Designing a minibinder against ribonuclease VapC

How can a helix hold on to a surface made largely of strands and loops? This site on ribonuclease VapC, from Planctomycetota, mixes hydrophobic side chains with charged ones and with exposed backbone groups. A binder has to cover the greasy parts while offering partners to any polar groups it takes away from water.

The target sequence, possibly one domain of the protein: MLVYLDSVICIYAVEGAPSFQARARARLAKAVAAKGIPVISDLTWLECRFKPIRLRDAVGLAEMEAFLNSSDVLRAPITTTVFERACQIRARHNFRLADALHLAAAIEPGCDLFLTNDHRLGKFPDIAVEVLG

The starting binder, 75 residues long: MTPDEILESLLARAKEEGMTPEEAAEELARLLARYPPREQIKLAYMFQHAYVRAGYSHEEGQRVMEAFLAVLARQ

Predicted starting complex, target first:
């Protein structure tokens, strides 16, 4: 089972307010206990690191990179095919560009679940979407 | 042999024989050829994950996946 993590789920797990962090961590632990593989993409790498870099938060950046570089996490590429799929998703559903890219990056490797906190993505039909929280 | 057993067996061989990522990818493609292409792609990503968990770098895992996809495209 491949479980794609929207960037916000990663951010919550590493640096979220205590209640959001606890829920994100609990859900990830449940997935891993059930032999699920957390999946991120190159976009996740960008979005999770942008703010610590801008704020010169070396400790926060190191903690985020430790999570994203974990051998427990599968990194899927953002390819030309992902961009093409994202274009179609955005055209059909009028999602934000980043959301369309995440959904496309989850579909290409065959992820079984897309984990997000955004209820607006919950009705997307081409992959199972679970809204945390 | 289940898909999981195939992936575990190849991982063990890759370590024992000192396969390069590209060599592992060629063998992976051979072993997965009997599955539908979408299933092959998903199983290859699962292999990439197991490969990195076994101590290979993320970069080496990406090389496996890139080489696998190149083999699949030539089919």
């Amino acid at each position: 089972m491949l479980v794609y993590l929207d960037s916000v789920i990663c951010i919550y797990a590493v640096e979220g307010a205590p209640s959001f962090q606890a829920r994100a961590r609990a859900r990830l632990a449940k997935a891993v206990a059930a032999k699920g593989i957390p999946v991120i993409s190159d976009l996740t790498w960008l979005e999770c690191r942008f703010k610590p870099i801008r704020l010169r938060d070396a400790v926060g950046l190191a903690e985020m990179e430790a999570f994203l570089n974990s051998s427990d996490v599968l990194r899927a590429p953002i390819t030309t095919t992902v961009f093409e799929r994202a274009c179609q998703i955005r055209a059909r559903h009028n999602f934000r560009l980043a959301d369309a890219l995440h959904l496309a990056a989850a579909i290409e490797p065959g992820c079984d679940l897309f984990l997000t906190n955004d209820h607006r993505l919950g009705k997307f039909p081409d992959i199972a979407v679970e809204v945390l929280g | 042999m289940t898909p999981d057993e195939i992936l575990e067996s190849l991982l063990a061989r890759a370590k024992e024989e000192g396969m390069t990522p590209e060599e592992a990818a060629e063998e992976l493609a051979r072993l997965l050829a009997r599955y539908p292409p979408r299933e092959q792609i998903k199983l290859a990503y699962m292999f990439q994950h197991a490969y990195v968990r076994a101590g290979y770098s993320h970069e080496e895992g990406q090389r496996v996946m890139e080489a696998f996809l190149a083999v699949l495209a030539r089919q």

Nothing here comes from a lab: structures and outcomes alike are computed. The binder meets the target through its helices 3 and 4. Each variant makes substitutions in the incumbent, the best binder so far, and is compared with it.

Binder H49, on helix 3, lies against target I37 and L74, while Q62, on helix 4, has no lasting contact. Is H49Y+Q62E cause for worry?

Result: No, predicted binding improves, and this variant becomes the incumbent. Y49 keeps the old contacts and adds target D72 and V73, while E62 grazes target R75. The larger ring may cover the strands better, and the acid may suit the arginine, but their contributions cannot be separated.

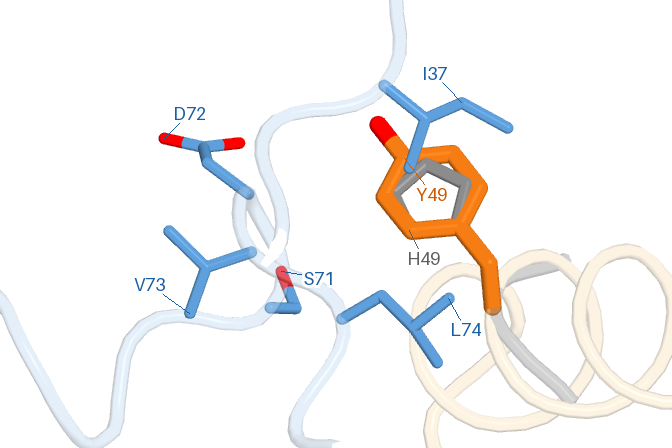
H49Y beside target I37, D72, V73 and L74, with the old side chain gray, the new one orange and target residues blue. Here and below, any dashes link polar atoms that lie close in one sampled model; the text counts only contacts that most of the models share.

Binder I41 only brushes target E108, whereas Y49 spans target I37, D72, V73 and L74. Does I41H+Y49I improve or worsen binding?

Result: It worsens predicted binding greatly, leaving no reliable bound structure. A short, branched isoleucine probably cannot cover what the flat ring does, though H41 may share the blame.

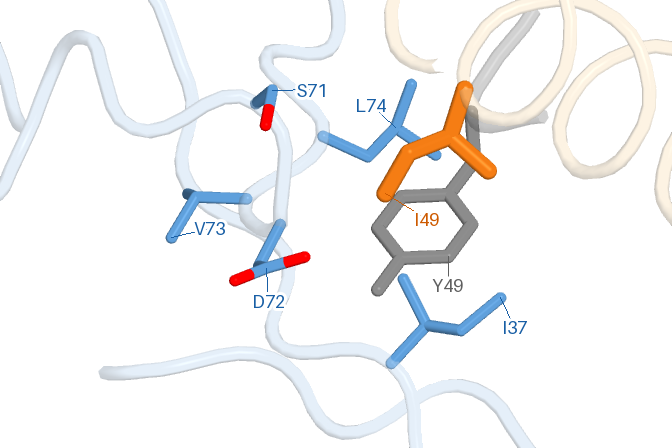
Y49I near target I37, D72, V73 and L74.

On helix 3, binder K42 touches target L2 and G110 and forms a salt bridge with target D112. Y45 rests on target L74, P77 and P109. Would K42L+Y45K tighten or loosen the grip?

Result: Loosen it sharply, by prediction, with no dependable placement of the binder. Leucine cannot pair with an aspartate, and lysine brings charge to a nonpolar patch, so either could be responsible.

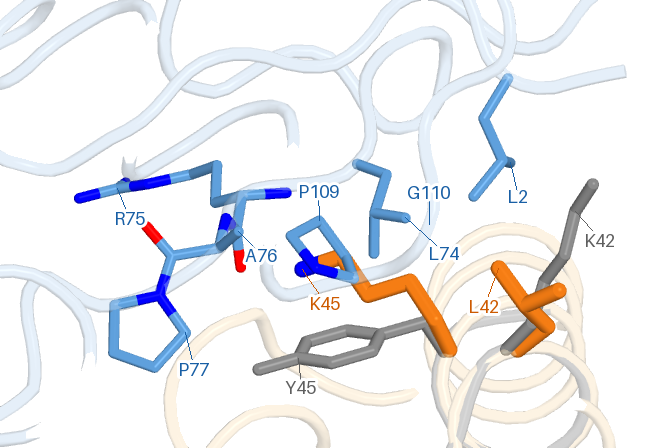
K42L+Y45K laid onto the earlier design's pose, near target L2, L74, P77, P109 and G110.

Binder M65, on helix 4, makes no regular contact with the target. Does M65R compromise binding?

Result: No, it strengthens modelled binding and gives a new incumbent. R65 reaches target P77. Elsewhere, binder R38 gains hydrogen bonds to the backbone of target I107 and E108, while Y45 loses touch with target L74 and P77. The long arginine seems to extend the interface and let it settle differently.

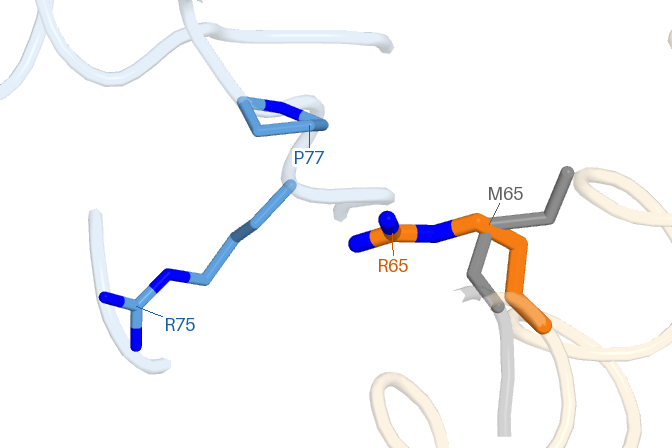
M65R with target R75 and P77.

Binder Y45 now sits against target A76 and P109, and R65 against target P77. Is Y45I+R65K likely to weaken the hold?

Result: Yes, the predicted hold is far weaker, and the binding arrangement becomes uncertain. Lysine keeps the charge and isoleucine is hydrophobic, so the loss may lie in shape: both give up a flat group suited to lying against proline.

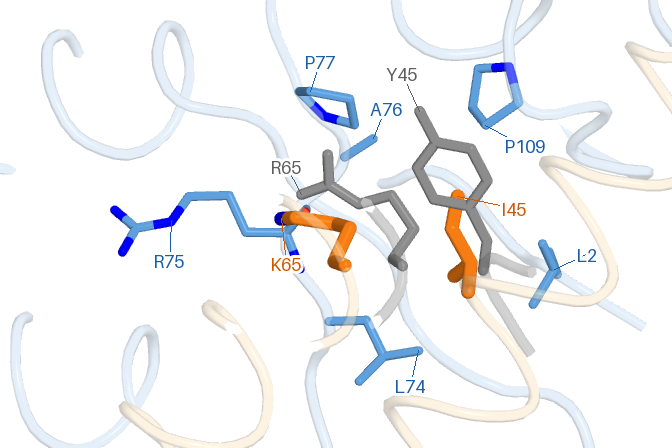
Y45I+R65K near target A76, P77 and P109.

From helix 3, binder R38 hydrogen-bonds to the backbone of target I107 and E108, while Y45 covers target A76 and P109. Should we worry about R38F+Y45N?

Result: Yes, binding is predicted to worsen greatly, and no credible complex emerges. Phenylalanine has no side-chain donor for backbone carbonyls, and asparagine offers little nonpolar surface. Both could contribute.

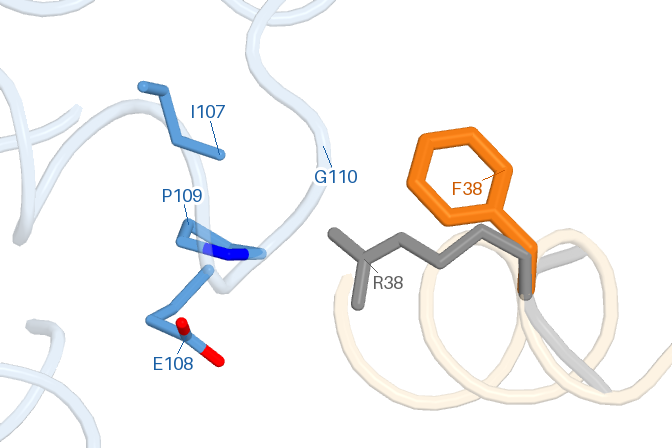
R38F laid onto the earlier design's pose, beside target I107, E108, P109 and G110.

Binder R53, on helix 3, touches target S71 and pairs with target D72. H58, on helix 4, hydrogen-bonds to the backbone of target N69 and S70 and leans on N69 and R75. Is binding better or worse with R53W+H58N?

Result: Far worse in the prediction, which finds no trustworthy placement. Tryptophan gives up the salt bridge, and asparagine may be too short to replace histidine, so this polar loop could lose both partners.

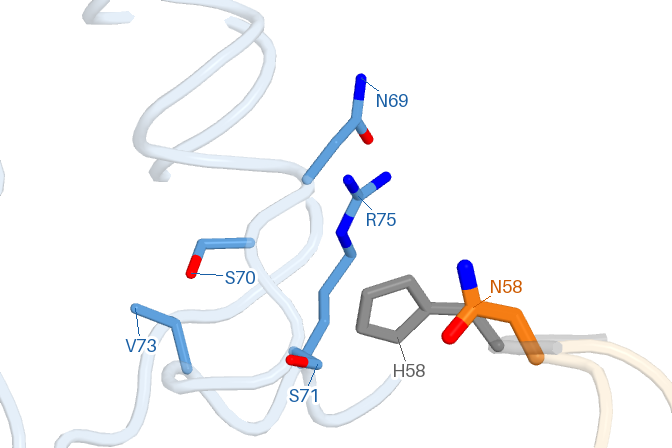
H58N near target N69, S70, S71 and R75.

Neither binder E39, on helix 3, nor V71, on helix 4, stays in contact with the target. Would E39R+V71I make the grip tighter or looser?

Result: Tighter, as computed, and this is the new incumbent. Neither new residue engages the target, although binder Y45 recovers its contact with target L74. The contacts offer no clear cause; altered charge or packing within the binder is a possibility.

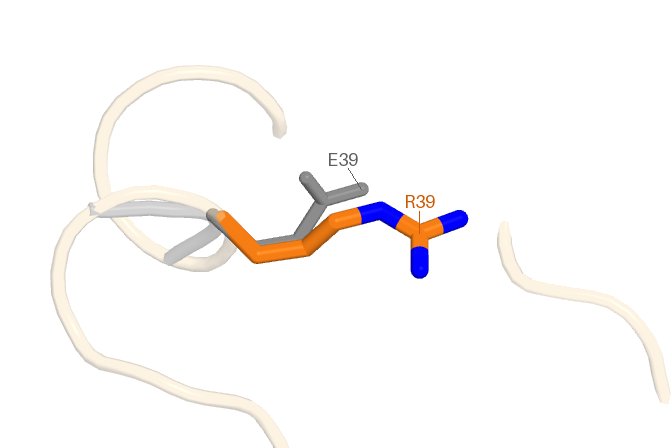
E39R, with no target residue close enough to be drawn.

Binder Y49 covers target I37, D72, V73 and L74, and V52, a helical turn away, touches target S71. Is binding compromised by Y49W+V52Y?

Result: Yes, predicted binding falls steeply. W49 keeps target I37 and L74 and hydrogen-bonds to the D72 backbone, while Y52 meets target S71 and L74. However, binder R53 leaves target S71, and H58 loses its bond to target S70 and its contact with R75. The enlarged side chains may push their neighbours off the target.

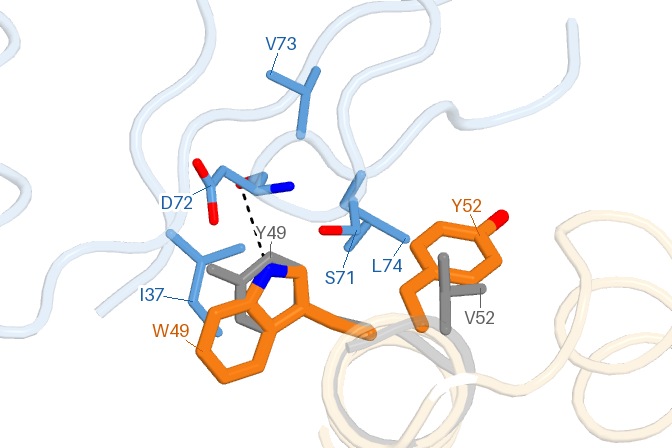
Y49W+V52Y against target I37, S71, D72, V73 and L74.

Binder Y49 bridges the strands at target I37 and L74, and R53 holds target S71 and D72. Would Y49L+R53G be likely to undermine the hold?

Result: Yes, the modelled hold weakens drastically, with no convincing bound arrangement. Leucine lacks the ring, while glycine removes the salt bridge and tends to destabilize helices. Any of these could matter.

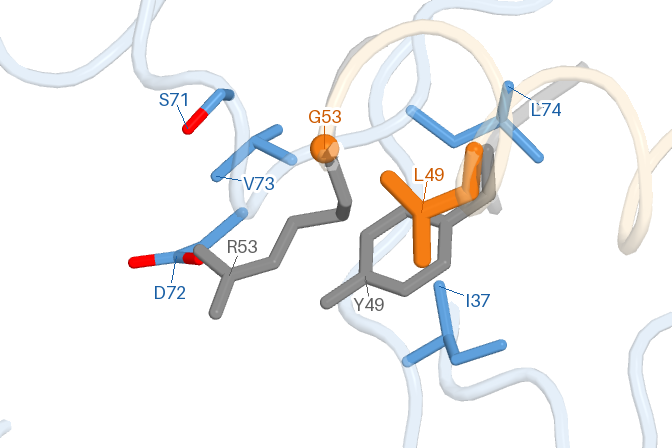
Y49L+R53G near target I37, S71, D72 and L74.

Return to binder Y49, over target I37, D72, V73 and L74, and V52, beside target S71. Need we worry about Y49W+V52H?

Result: No, predicted binding is about the same, and the incumbent stays. W49 touches target I37 and L74 and hydrogen-bonds to the S71 and D72 backbone, while H52 meets S71. Binder H58 trades target N69 for a hydrogen bond to R75, and Y45 loses target L74. This variant differs from Y49W+V52Y only at position 52, which points to the bulkier tyrosine as the trouble there, at least alongside W49.

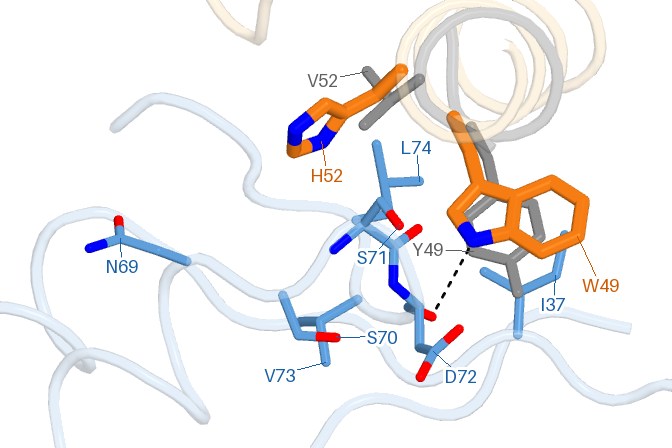
Y49W+V52H with target I37, S71, D72 and L74.

Binder Y45 lies across target L74, A76, P77 and P109. Q48, also on helix 3, touches target L74 and hydrogen-bonds to the R75 backbone. Does Y45F+Q48W help or harm binding?

Result: It harms predicted binding badly, leaving the binder's position unresolved. Phenylalanine removes only a hydroxyl, whereas tryptophan replaces a slim amide with a bulky ring. Q48W is the likelier suspect, but the hydroxyl may matter too.

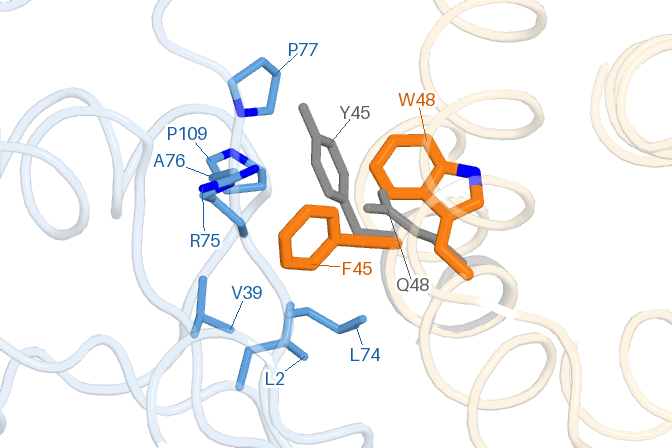
Y45F+Q48W near target L74, R75, A76, P77 and P109.

Binder R53 touches target S71 and pairs with D72, while E62 just reaches target R75. Will the grip tighten or loosen with R53Y+E62Y?

Result: It is predicted to loosen greatly, and no reliable complex forms. Both substitutions remove a charge facing its opposite on the target, which plausibly explains the loss.

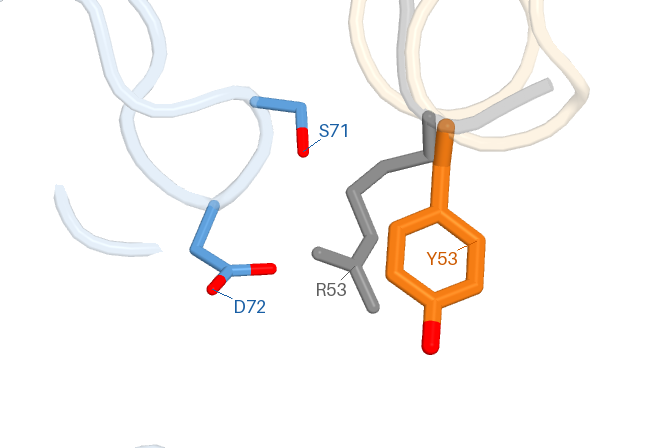
R53Y beside target S71 and D72.

Binder K42 touches target L2 and G110 and pairs with D112. M46, a turn along helix 3, skims target L2 and I37. Does K42R+M46H impair binding?

Result: Yes, computed binding is worse. R42 keeps the salt bridge and hydrogen-bonds to the target G110 backbone, but leaves L2, which H46 now touches. Binder H58 gains target V73, while R38 loses its backbone bonds to target I107 and E108. Keeping the charge is not enough in this pair, perhaps because the new shapes shift the helix.

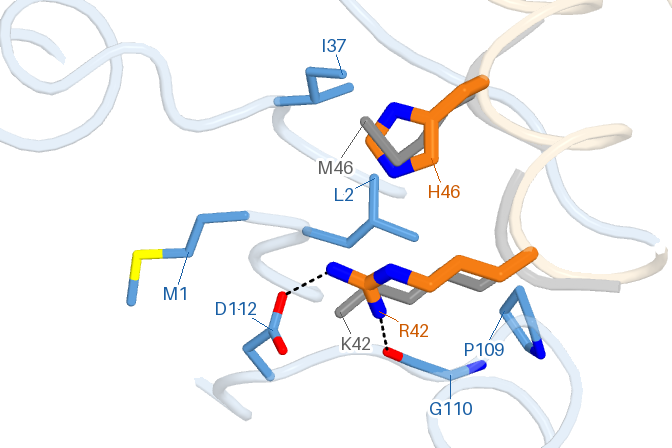
K42R+M46H with target L2, I37, G110 and D112.

Now consider binder K42 alone, with its contacts to target L2, G110 and D112. Is K42N likely to compromise the hold?

Result: Yes, the expected hold is far weaker. N42 hydrogen-bonds to the target G110 backbone but loses L2 and the salt bridge. Binder I41 and M46 settle against target P109 and L2, respectively, yet R38 loses its bond to target E108 and nears the like-charged target R85. Binder Q48 loses its bond to target R75, and Y49 leaves target V73. Lysine's reach and charge appear to keep the wider interface aligned.

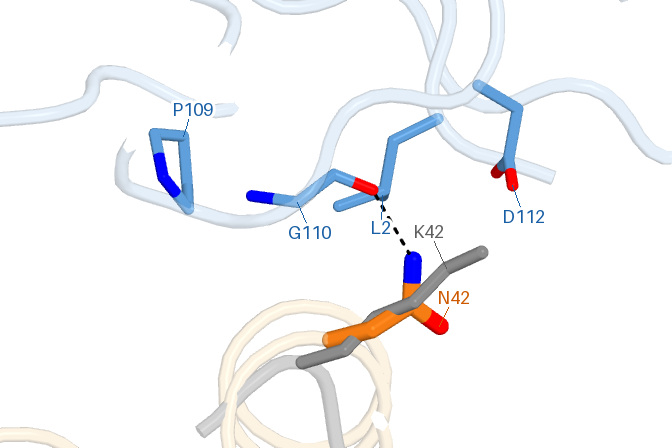
K42N beside target L2, G110 and D112.

Binder Y45 occupies the patch formed by target L74, A76, P77 and P109. Is Y45R a reason for concern?

Result: Yes, binding is predicted to be far worse, with no dependable bound structure. This substitution stands alone, so the loss belongs to position 45. A flexible, charged side chain is probably a poor replacement for a ring on this nonpolar surface.

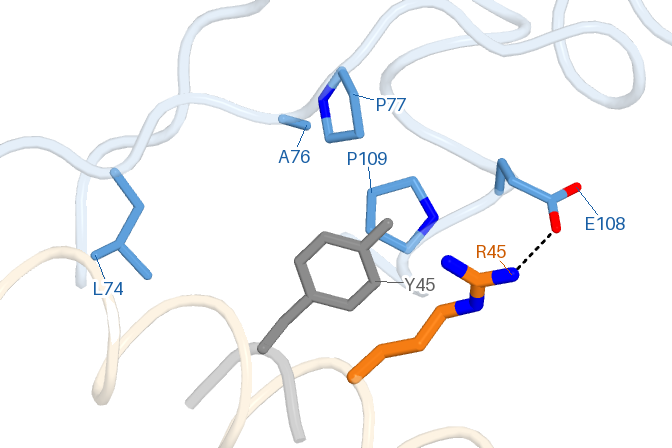
Y45R near target L74, A76, P77 and P109.

Binder A67 and L69, both on helix 4, have no persistent target contacts. Does A67N+L69E improve binding or worsen it?

Result: It improves predicted binding, and the variant becomes the incumbent. Neither new residue engages the target, but binder E62 now forms a salt bridge with target R75. A small adjustment of helix 4 could be responsible, though the contacts do not show how.

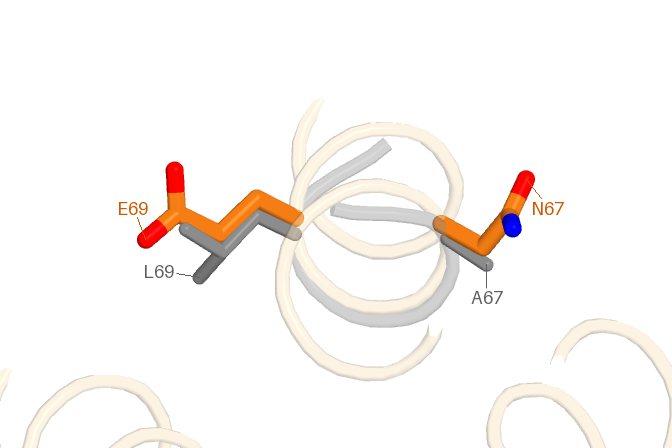
A67N+L69E, with no target residue near enough to be drawn.

The best design overall carries E39R+H49Y+Q62E+M65R+A67N+L69E+V71I. It is predicted to bind far better than the starting binder, and its interface is modelled with confidence.

Its sequence: MTPDEILESLLARAKEEGMTPEEAAEELARLLARYPPRRQIKLAYMFQYAYVRAGYSHEEGERVRENFEAILARQ

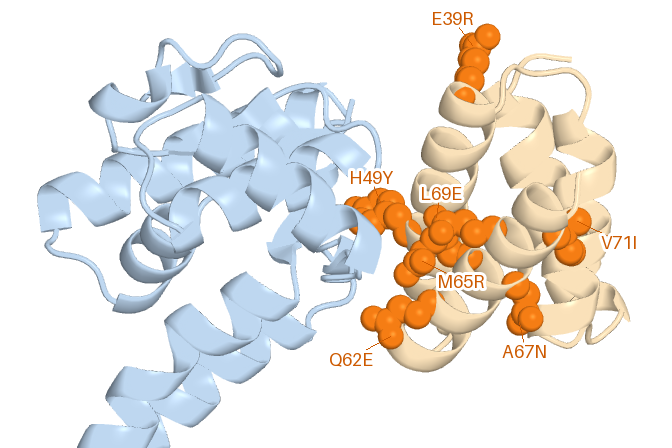
The final complex, with the target pale blue, the binder pale orange and the side chains that differ from the start as orange spheres.

What, then, does this target want? The predictions favor aromatic rings on helix 3 over its nonpolar surface: Y45 on target L74, A76, P77 and P109, and Y49 on target I37 through to the D72–L74 stretch. Every variant replacing Y45 fares far worse, although only Y45R isolates that position. Position 49 accommodates histidine, tyrosine or, with H52, tryptophan, whereas both variants with an aliphatic residue there do badly.

Around the rings, the predictions favor matched charges: binder K42 for target D112, R53 for target D72 and E62 for target R75. Binder R38, Q48 and H58 supply hydrogen bonds to the target's backbone, and R65 reaches target P77. Of these, only K42 and R65 are supported by substitutions made alone. Positions outside the interface are also worth varying, since some such changes improve predicted binding.

The predictions argue against a charge at binder position 45, a short neutral side chain at 42, and tyrosine at 52 beside a tryptophan at 49. With less certainty, they also discourage replacing the polar residues at 38, 48, 53 and 62 with large aromatic rings.